Designing a Minibinder Against a PIN-like Protein: Guess the Mutant

The target is a DUF5615 family PIN-like protein from Longimicrobium sp.

Target sequence: MRVLLDEQIDQRLRKRFGDEFEVRAVLEVGWAGLKNGALLRAAEREYDVFVTMDRGIPHQQNIPNFQLGIVVVRAKSNRFVDLSLLVPQIEAALRVSKPGTVVYASADGPA

Starting binder sequence: MRKPTEAEARAAMDAIVARHGARRISSNPEYHYDIYRLPDGGVLKINYDPETNAVESEVFPNPEALRQ

Here is the predicted structure of the unmutated complex.
Amino acid sequence: MRVLLDEQIDQRLRKRFGDEFEVRAVLEVGWAGLKNGALLRAAEREYDVFVTMDRGIPHQQNIPNFQLGIVVVRAKSNRFVDLSLLVPQIEAALRVSKPGTVVYASADGPA
Amino acid sequence: MRKPTEAEARAAMDAIVARHGARRISSNPEYHYDIYRLPDGGVLKINYDPETNAVESEVFPNPEALRQ
């Protein structure tokens, strides 16, 4: 499964996913500065799922028209420590993601 | 371990931008980061933590240069 991480996500997270996921970041592939519509059109050609913390994307874009699954991460912050706690939930969302759908990955309360 | 002040954090961010000759191309105030274009076509991301005033940055090389 080819996964693209949006720019707000700490790029160190790329290495925290299981081997079934081929994870790249928007910033490393040269897509910095693309608007969300152009970004999703570029991503659907090369990736299966786009992972973002931009909660506006499901409301701004007609997601069913894309050949791309969307996972929206709801974390305490975009810091690596906070995102790394959510890796199991993000992986679960990735496994159920389908083209043209939105799945949310969120923290249950901390211990 | 002294936490930086807000003024120290801003100065650190300005110094990073100046050191790299970077030009800002986007800003995200909700998640406290800015994205910059570098003179060589690469990208610089600067994060600011409003709880601790910590500043972090990462350079993403120009992918065309990496393909050489």

Every structure and every effect on binding given here is computed by a prediction model, not measured in a laboratory.

1. I'm deciding whether to order the Tyr33Phe + Asn47Asp mutant of this binder, which changes strands 2 and 3. Is it predicted to bind the target better or worse than the parent sequence, meaning the best design so far (here, the starting one)?
Result: Neither; predicted binding is about the same, and the parent sequence stays as it is. In the parent, binder Tyr33 hydrogen-bonds to target Glu7 and packs against Glu7 and Gln8. Phe33 keeps the packing but loses the hydrogen bond. Asn47 only grazes target Asn78, and Asp47 has no steady contact at all. The backbone of binder Tyr48 gains a hydrogen bond to target Arg79. A likely reading is that the aromatic ring at 33 matters more than its hydroxyl, though the paired mutation keeps this tentative.

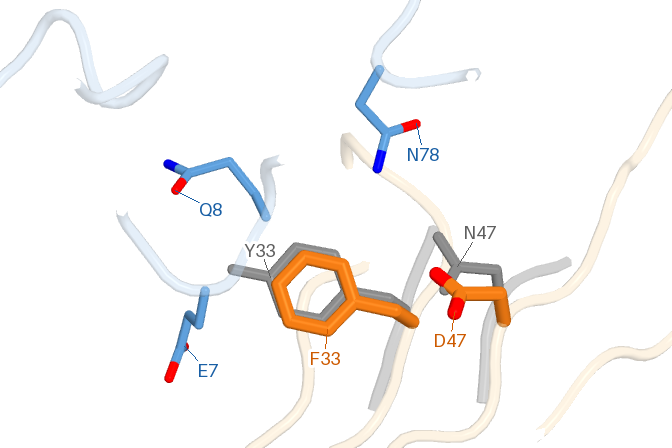
Close-up of Tyr33Phe and Asn47Asp, with the old side chains in gray, the new ones in orange and the target's Glu7, Gln8 and Asn78 in blue. Here and below, any dashes link polar atoms that lie close in one sampled model; the text counts only contacts that most of the models share.

2. Say what Asn47Gln, a single mutation in strand 3, does to the modelled interaction with the target.
Result: It tightens the interaction, according to the prediction, and Gln47 is carried forward in the parent sequence. Asn47 makes only a marginal contact with target Asn78, while Gln47 forms a hydrogen bond to it. Elsewhere, binder Glu56 gains a salt bridge with target Arg12. Glutamine has the same amide group as asparagine on a longer side chain, so the extra reach probably helps it meet Asn78.

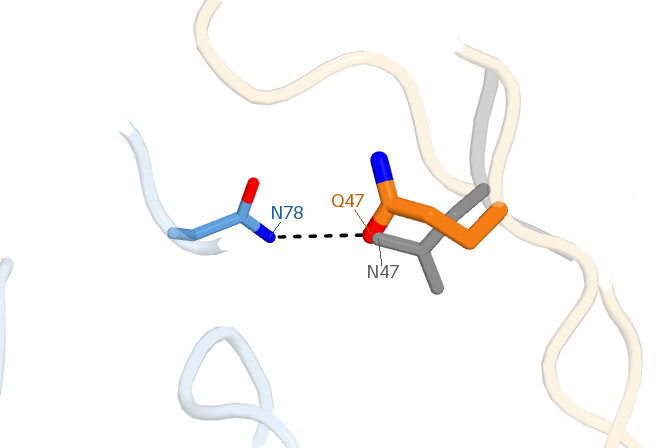
Close-up of Asn47Gln, with the target's Asn78 drawn.

3. Does Arg37Met, in strand 2, hurt the binder's predicted binding?
Result: Yes, it is predicted to hurt binding, and Arg37 stays. The contact at stake looks small. In the starting design Arg37 hydrogen-bonds to the backbone of target Ala32; in the current parent it only brushes that residue, and Met37 has no steady contact with the target. Methionine is uncharged and cannot replace arginine's hydrogen bonding, which may be why it does worse. Even so, the contacts explain the drop only in part.

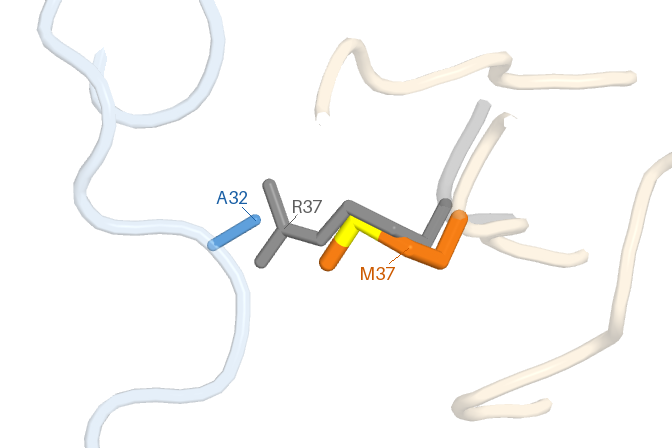
Close-up of Arg37Met, with the target's Ala32 drawn.

4. I'm deciding whether to order the Tyr33Asp mutant, back in strand 2. Is it predicted to bind the target better or worse than the parent sequence?
Result: Worse; predicted binding drops by a large margin, and Tyr33 stays. Tyr33 packs on target Glu7 and Gln8 and hydrogen-bonds to Glu7. Asp33 gives all of that up and hydrogen-bonds to target Asn78 instead. Two other hydrogen bonds appear, from binder Ser26 to Glu7 and from binder Glu58 to Gln11, but they do not make up the loss. The probable cause is that a small, negatively charged side chain replaces a broad aromatic one beside an acidic target residue.

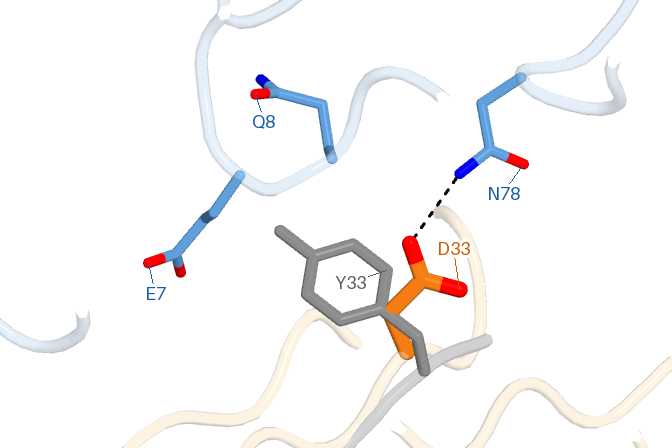
Close-up of Tyr33Asp, with the target's Glu7, Gln8 and Asn78 drawn.

5. Say what Lys45Gln, in strand 3, does to the modelled interaction with the target.
Result: It loosens the interaction severely, by prediction, and Lys45 stays. Yet the contacts at this position look unchanged: like Lys45, Gln45 hydrogen-bonds to the backbone of target Glu7 and packs on Leu27. Nearby, binder Gln47 loses its hydrogen bond to target Asn78, while the backbone of binder Tyr31 gains one to the same residue. These changes do not account for so large a drop. One possible reason is the missing positive charge, since this part of the target includes the acidic Glu7.

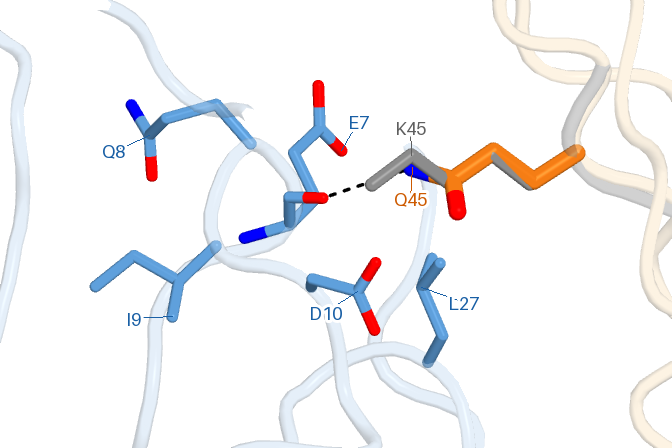
Close-up of Lys45Gln, with the target's Glu7, Gln8, Ile9, Asp10 and Leu27 drawn.

6. Does the double mutant Ile35Glu + Lys45Ser, on neighboring strands 2 and 3, hurt the binder's predicted binding?
Result: Yes, it is predicted to hurt binding badly, and neither mutation is kept. In the parent, Ile35 packs on target Leu27, and Lys45 touches Leu27 while hydrogen-bonding to the backbone of Glu7. For the mutant, the model cannot place the binder reliably, so there are no new contacts to interpret. A charged glutamate is a poor match for greasy Leu27, and serine is short and uncharged where lysine was long and positive. Either mutation could be responsible, because the two are tested together.

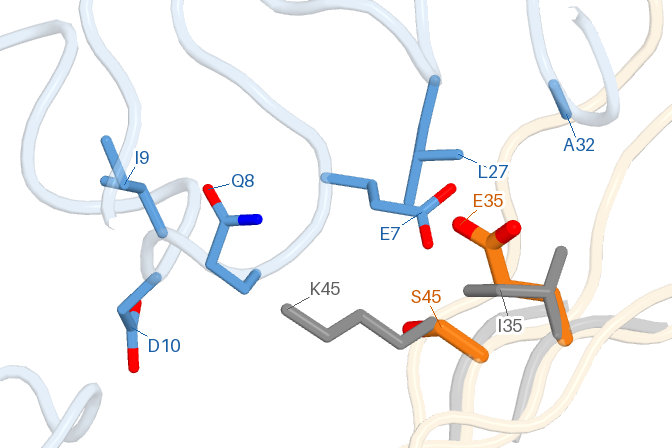
Close-up of Ile35Glu and Lys45Ser, with the mutant laid onto the earlier design's pose and the target's Glu7, Gln8, Ile9, Asp10, Leu27 and Ala32 drawn.

7. I'm deciding whether to order the Ile25Val + Phe60Lys mutant, which changes strands 1 and 4. Is it predicted to bind the target better or worse than the parent sequence?
Result: Worse; predicted binding drops, and both original residues stay. Phe60 packs against target Gln11, Leu27 and Glu28, whereas Lys60 keeps only Leu27. Ile25 has a faint contact with target Ala32 that Val25 loses. Binder Ile35 also comes away from Leu27, while binder Glu58 gains a hydrogen bond to Gln11. Replacing a flat aromatic ring with a flexible charged chain plausibly weakens the packing, but the pair does not show how much each mutation contributes.

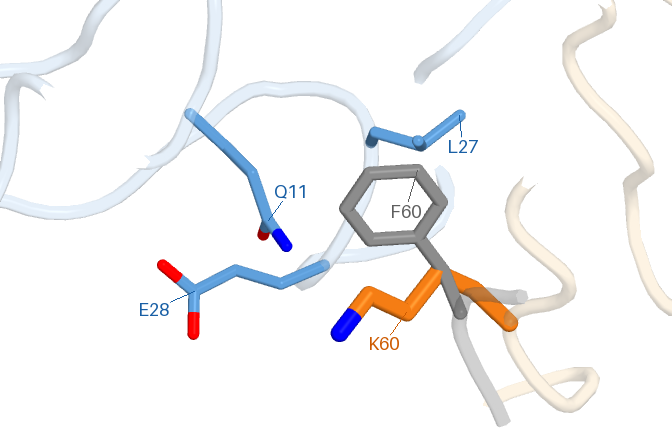
Close-up of Phe60Lys, with the target's Gln11, Leu27 and Glu28 drawn.

8. Say what Phe60Leu + Pro63Thr, in strand 4 and the loop after it, does to the modelled interaction with the target.
Result: It loosens the interaction, the model suggests, so Phe60 and Pro63 stay. Leu60 still packs on the same three target residues as Phe60: Gln11, Leu27 and Glu28. The visible loss is at 63, where proline packs on target Val29 and Gly30 and threonine makes no steady contact. Leucine is also smaller than phenylalanine and has no ring, so position 60 may contribute to the drop as well. This double mutant cannot separate the two.

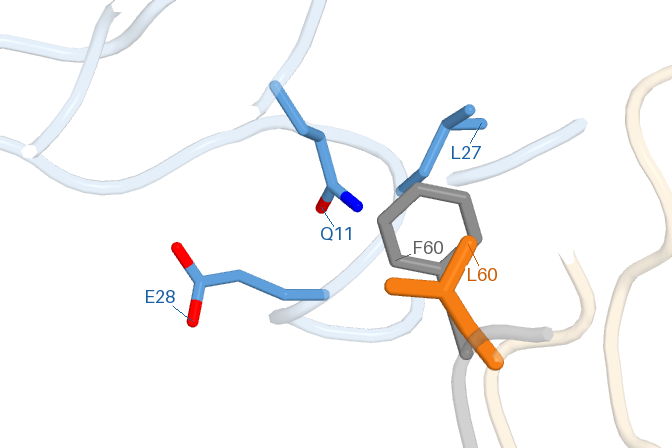
Close-up of Phe60Leu, with the target's Gln11, Leu27 and Glu28 drawn.

9. Does Tyr31Phe + Leu66Arg, a pair of loop mutations, hurt the binder's predicted binding?
Result: No, predicted binding is essentially unchanged, and the parent sequence is kept. Tyr31 packs on target Gln8, Met53 and Asn78 and hydrogen-bonds to the backbone of Met53. Phe31 loses the hydrogen bond but keeps all the packing. Position 66 has no steady target contact before or after. As far as a pair can show, the ring at 31 seems to matter more than the hydroxyl.

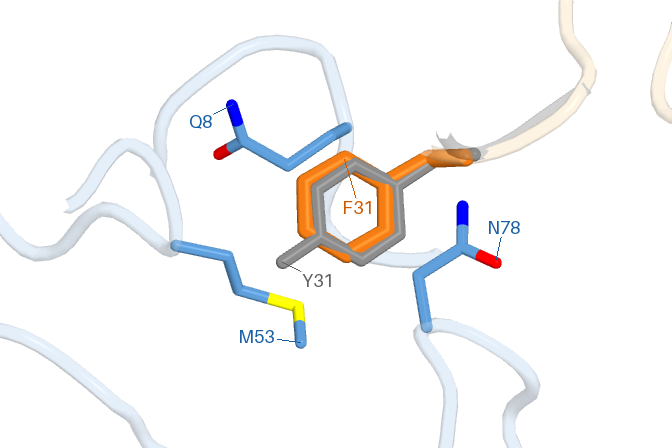
Close-up of Tyr31Phe, with the target's Gln8, Met53 and Asn78 drawn.

10. I'm deciding whether to order the Lys45Phe mutant, in strand 3. Is it predicted to bind the target better or worse than the parent sequence?
Result: Worse; predicted binding drops, and Lys45 stays. Phe45 still packs on target Leu27, but the hydrogen bond from Lys45 to the backbone of Glu7 is gone. Binder Ile35 shifts its packing from Leu27 to Glu7, and binder Glu58 gains a hydrogen bond to Gln11. Phenylalanine suits Leu27 well enough, but it lacks lysine's positive charge, and that may be what this spot misses.

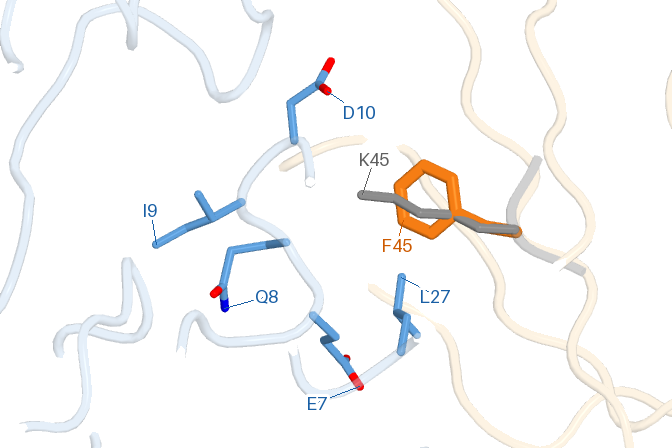
Close-up of Lys45Phe, with the target's Glu7, Gln8, Ile9, Asp10 and Leu27 drawn.

11. Say what Phe60Val + Pro63Leu, in strand 4 and the following loop, does to the modelled interaction with the target.
Result: It loosens the interaction, by prediction, and neither mutation is carried forward. Val60 keeps target Leu27 and Glu28 but loses Gln11. Leu63 makes no steady contact, where Pro63 packs on Val29 and Gly30. Further away, binder Val43 loses its packing on Ala32 and binder Glu56 its salt bridge with Arg12, although Lys45 gains a hydrogen bond to the backbone of Gln8. Valine is much smaller than phenylalanine, which fits the reduced packing, but the two mutations cannot be judged separately.

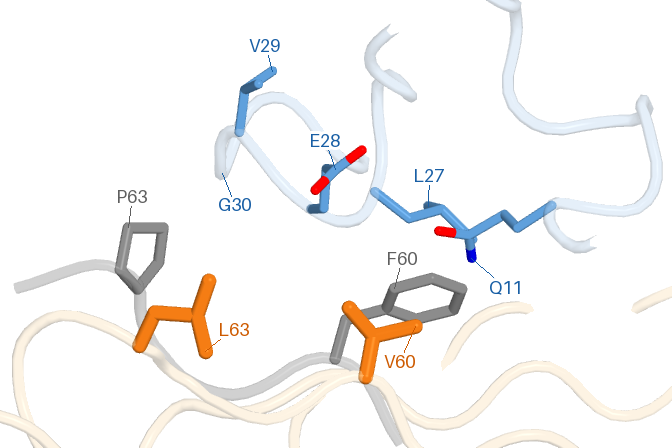
Close-up of Phe60Val and Pro63Leu, with the target's Gln11, Leu27, Glu28, Val29 and Gly30 drawn.

12. Does Glu51Met + Glu56Asp, in a loop and strand 4, hurt the binder's predicted binding?
Result: Yes, it is predicted to hurt binding, so both glutamates stay. Glu56 forms a salt bridge with target Arg12, despite sitting near the like-charged Asp10. Asp56 has no steady target contact. Met51 gains only a slight touch on Arg79, where Glu51 has nothing steady. Gln47 also loses its hydrogen bond to Asn78, while the backbone of Tyr31 gains one there. Aspartate carries the same charge on a shorter side chain, so it may simply fall short of Arg12.

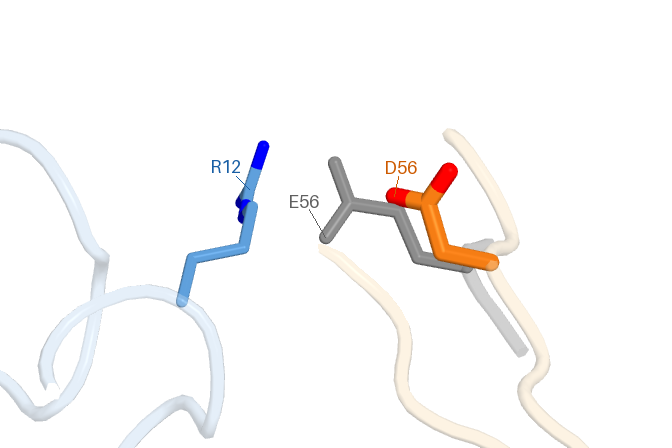
Close-up of Glu56Asp, with the target's Arg12 drawn.

13. I'm deciding whether to order the Tyr31Asn mutant, in the loop before strand 2. Is it predicted to bind the target better or worse than the parent sequence?
Result: Worse; predicted binding drops, and Tyr31 stays. Asn31 still packs on target Gln8 and Asn78, and its backbone hydrogen-bonds to Asn78, but both the packing on Met53 and the hydrogen bond to that residue's backbone are lost. Binder Lys45 and Glu58 each gain a hydrogen bond to Gln11, Val43 moves from Ala32 to Leu27, and Glu56 is no longer close to Asp10. Those gains do not rescue the mutant. The likeliest reason is the loss of the large aromatic ring.

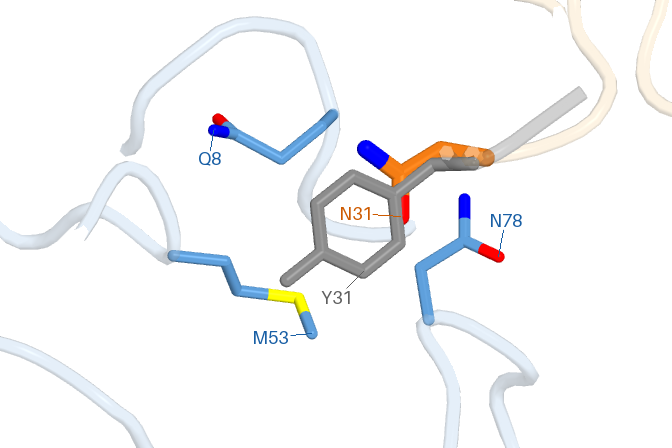
Close-up of Tyr31Asn, with the target's Gln8, Met53 and Asn78 drawn.

14. Say what Val43Ala + Glu58Thr, in strands 3 and 4, does to the modelled interaction with the target.
Result: It tightens the interaction, the model predicts, and both mutations join the parent sequence. The local contacts actually shrink. Val43 packs on target Ala32, while Ala43 lightly touches Leu27 and Ala32; Glu58 packs on Gln11, while Thr58 only grazes it. Elsewhere, binder Glu51 gains a salt bridge with Arg79, an attraction between opposite charges that may help. The contacts do not fully explain the gain, and the credit belongs to the pair.

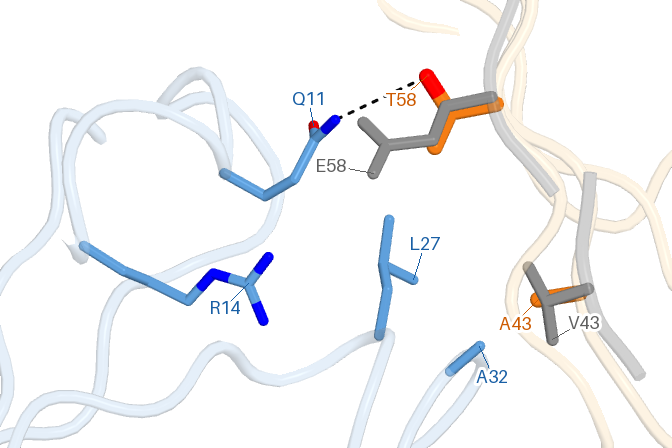
Close-up of Val43Ala and Glu58Thr, with the target's Gln11, Arg14, Leu27 and Ala32 drawn.

15. Does Glu30Trp + Tyr33Arg, in the loop and strand 2, hurt the binder's predicted binding?
Result: Yes, it is predicted to hurt binding severely, and both original residues stay. In the parent, Glu30 forms a salt bridge with target Arg55, and Tyr33 packs on Glu7 and Gln8 with a hydrogen bond to Glu7. The model finds no dependable placement for the mutant, so its contacts cannot be read. Tryptophan cannot supply the negative charge that pairs with Arg55, and arginine removes the aromatic ring at 33. Either loss, or both, may be to blame.

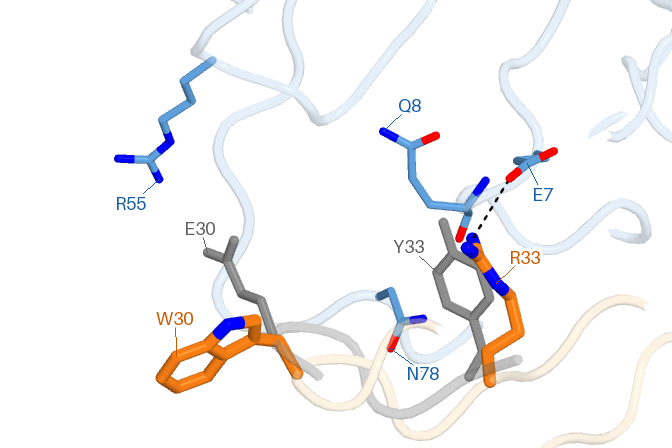
Close-up of Tyr33Arg and Glu30Trp, with the target's Glu7, Gln8, Arg55 and Asn78 drawn.

16. I'm deciding whether to order the Tyr33His mutant, in strand 2. Is it predicted to bind the target better or worse than the parent sequence?
Result: Worse; predicted binding drops, and Tyr33 stays. His33 keeps the packing on target Glu7 and Gln8 but loses the hydrogen bond to Glu7. Binder Tyr31 is now seen hydrogen-bonding to the backbone of Met53. Phe33 also lacks the Glu7 hydrogen bond, yet its double mutant holds level, so that loss alone is a weak explanation. Histidine's ring is smaller and more polar, which may make it a poorer fit.

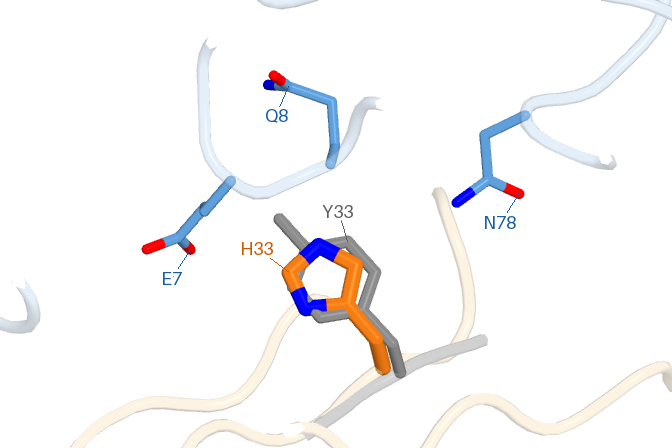
Close-up of Tyr33His, with the target's Glu7, Gln8 and Asn78 drawn.

17. Say what Ala18Arg + Arg24Phe, in helix 1 and strand 1, does to the modelled interaction with the target.
Result: It tightens the interaction, by prediction, and both mutations are carried forward. Neither position has a steady target contact before or after. Elsewhere, Lys45 gains a hydrogen bond to the backbone of target Gln8, while Glu51 loses its salt bridge with Arg79. The contacts therefore give no clear reason for the improvement. An indirect effect through the binder's own fold is possible, but nothing here demonstrates it.

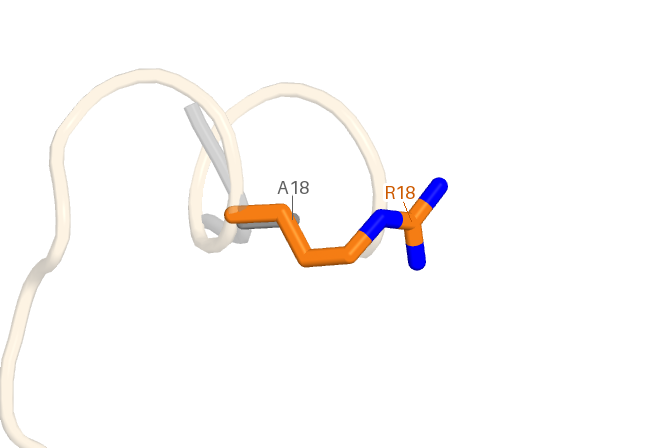
Close-up of Ala18Arg, with no target residue close enough to be drawn.

18. Does Tyr48Thr, in strand 3, hurt the binder's predicted binding?
Result: No, predicted binding is essentially unchanged, and the parent sequence keeps Tyr48. Tyr48 has no steady contact with the target, and Thr48 only skims Arg79. With so little contact on either side of the mutation, a flat outcome is unsurprising.

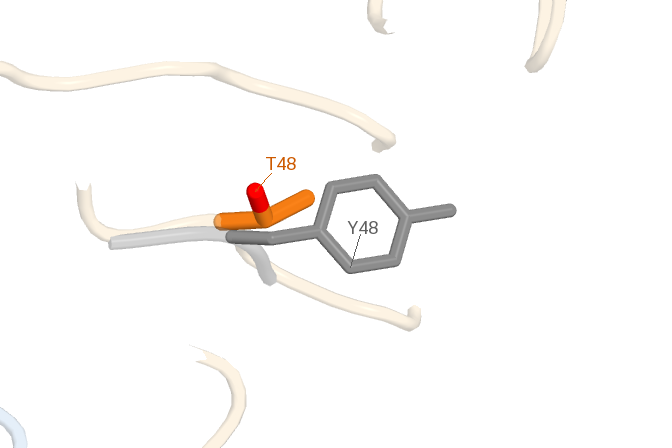
Close-up of Tyr48Thr, with no target residue close enough to be drawn.

19. I'm deciding whether to order the Ile35Lys + Phe60Met mutant, in strands 2 and 4. Is it predicted to bind the target better or worse than the parent sequence?
Result: Worse; predicted binding drops sharply, and neither mutation is kept. Ile35 packs on target Leu27, and Phe60 packs on Gln11, Leu27 and Glu28. The mutant has no trustworthy modelled pose, so the fate of those contacts is unknown. A charged lysine facing Leu27 is a plausible culprit, but the loss of the aromatic ring at 60 could matter too.

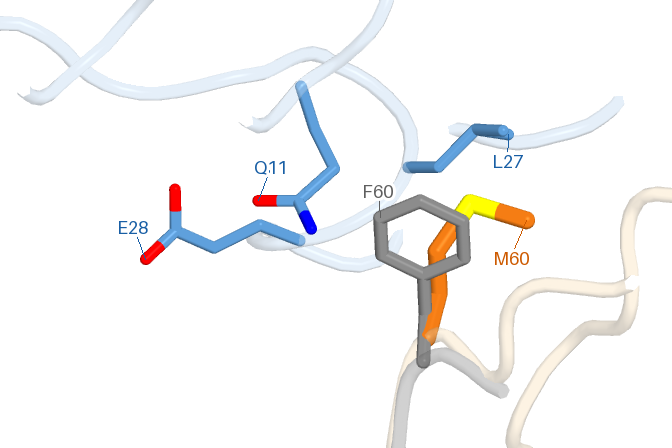
Close-up of Phe60Met, with the mutant laid onto the earlier design's pose and the target's Gln11, Leu27 and Glu28 drawn.

The overall best is the parent sequence as it now stands, carrying Ala18Arg, Arg24Phe, Val43Ala, Asn47Gln and Glu58Thr. It is predicted to bind far better than the starting design.

Final binder sequence: MRKPTEAEARAAMDAIVRRHGARFISSNPEYHYDIYRLPDGGALKIQYDPETNAVESTVFPNPEALRQ

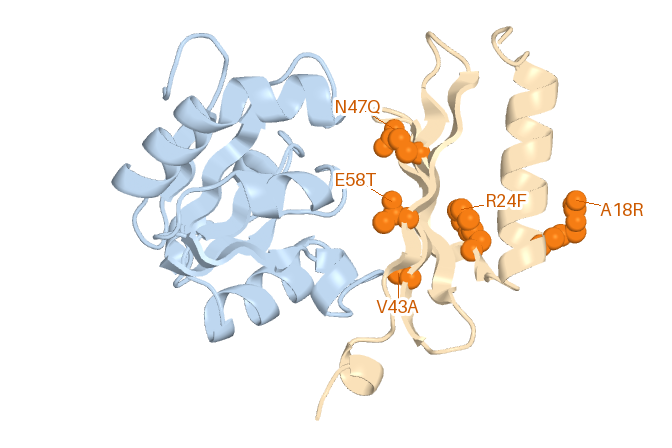
The whole final complex, with the target in pale blue, the binder in pale orange and the side chains that differ from the start shown as orange spheres.

What this target wants from a binder

The predictions favor aromatic side chains at binder positions 31 and 33, against target Gln8, Met53 and Asn78 and against Glu7 and Gln8. Phenylalanine appears tolerated at both, though only in double mutants. Asparagine at 31 is worse, and at 33 histidine is worse and aspartate far worse.

Around target Leu27, they favor isoleucine at 35 and phenylalanine at 60. Charged residues at 35 coincide with severe losses, and every replacement at 60 does worse, but all of these come from double mutants. Proline at 63 packs on Val29 and Gly30, and its replacements also come only in pairs.

Lysine at 45 looks especially valuable: glutamine and phenylalanine each do worse alone, so a positive charge seems to suit this spot. Arginine at 37 is preferred to methionine. Glutamine at 47 suits Asn78 better than the shorter asparagine.

Opposite charges also recur: binder Glu30 with target Arg55, Asp49 with Arg79, and Glu56 with Arg12. Asp49 is never mutated here, and the other two change only in pairs, so their individual worth is less certain.

The things to avoid, then, are small or acidic residues at 33, loss of the ring at 31, loss of the positive charge at 45 and, more tentatively, charge at 35. Mutations away from the interface can still help, as the pair at 18 and 24 suggests, even when the contacts do not say why.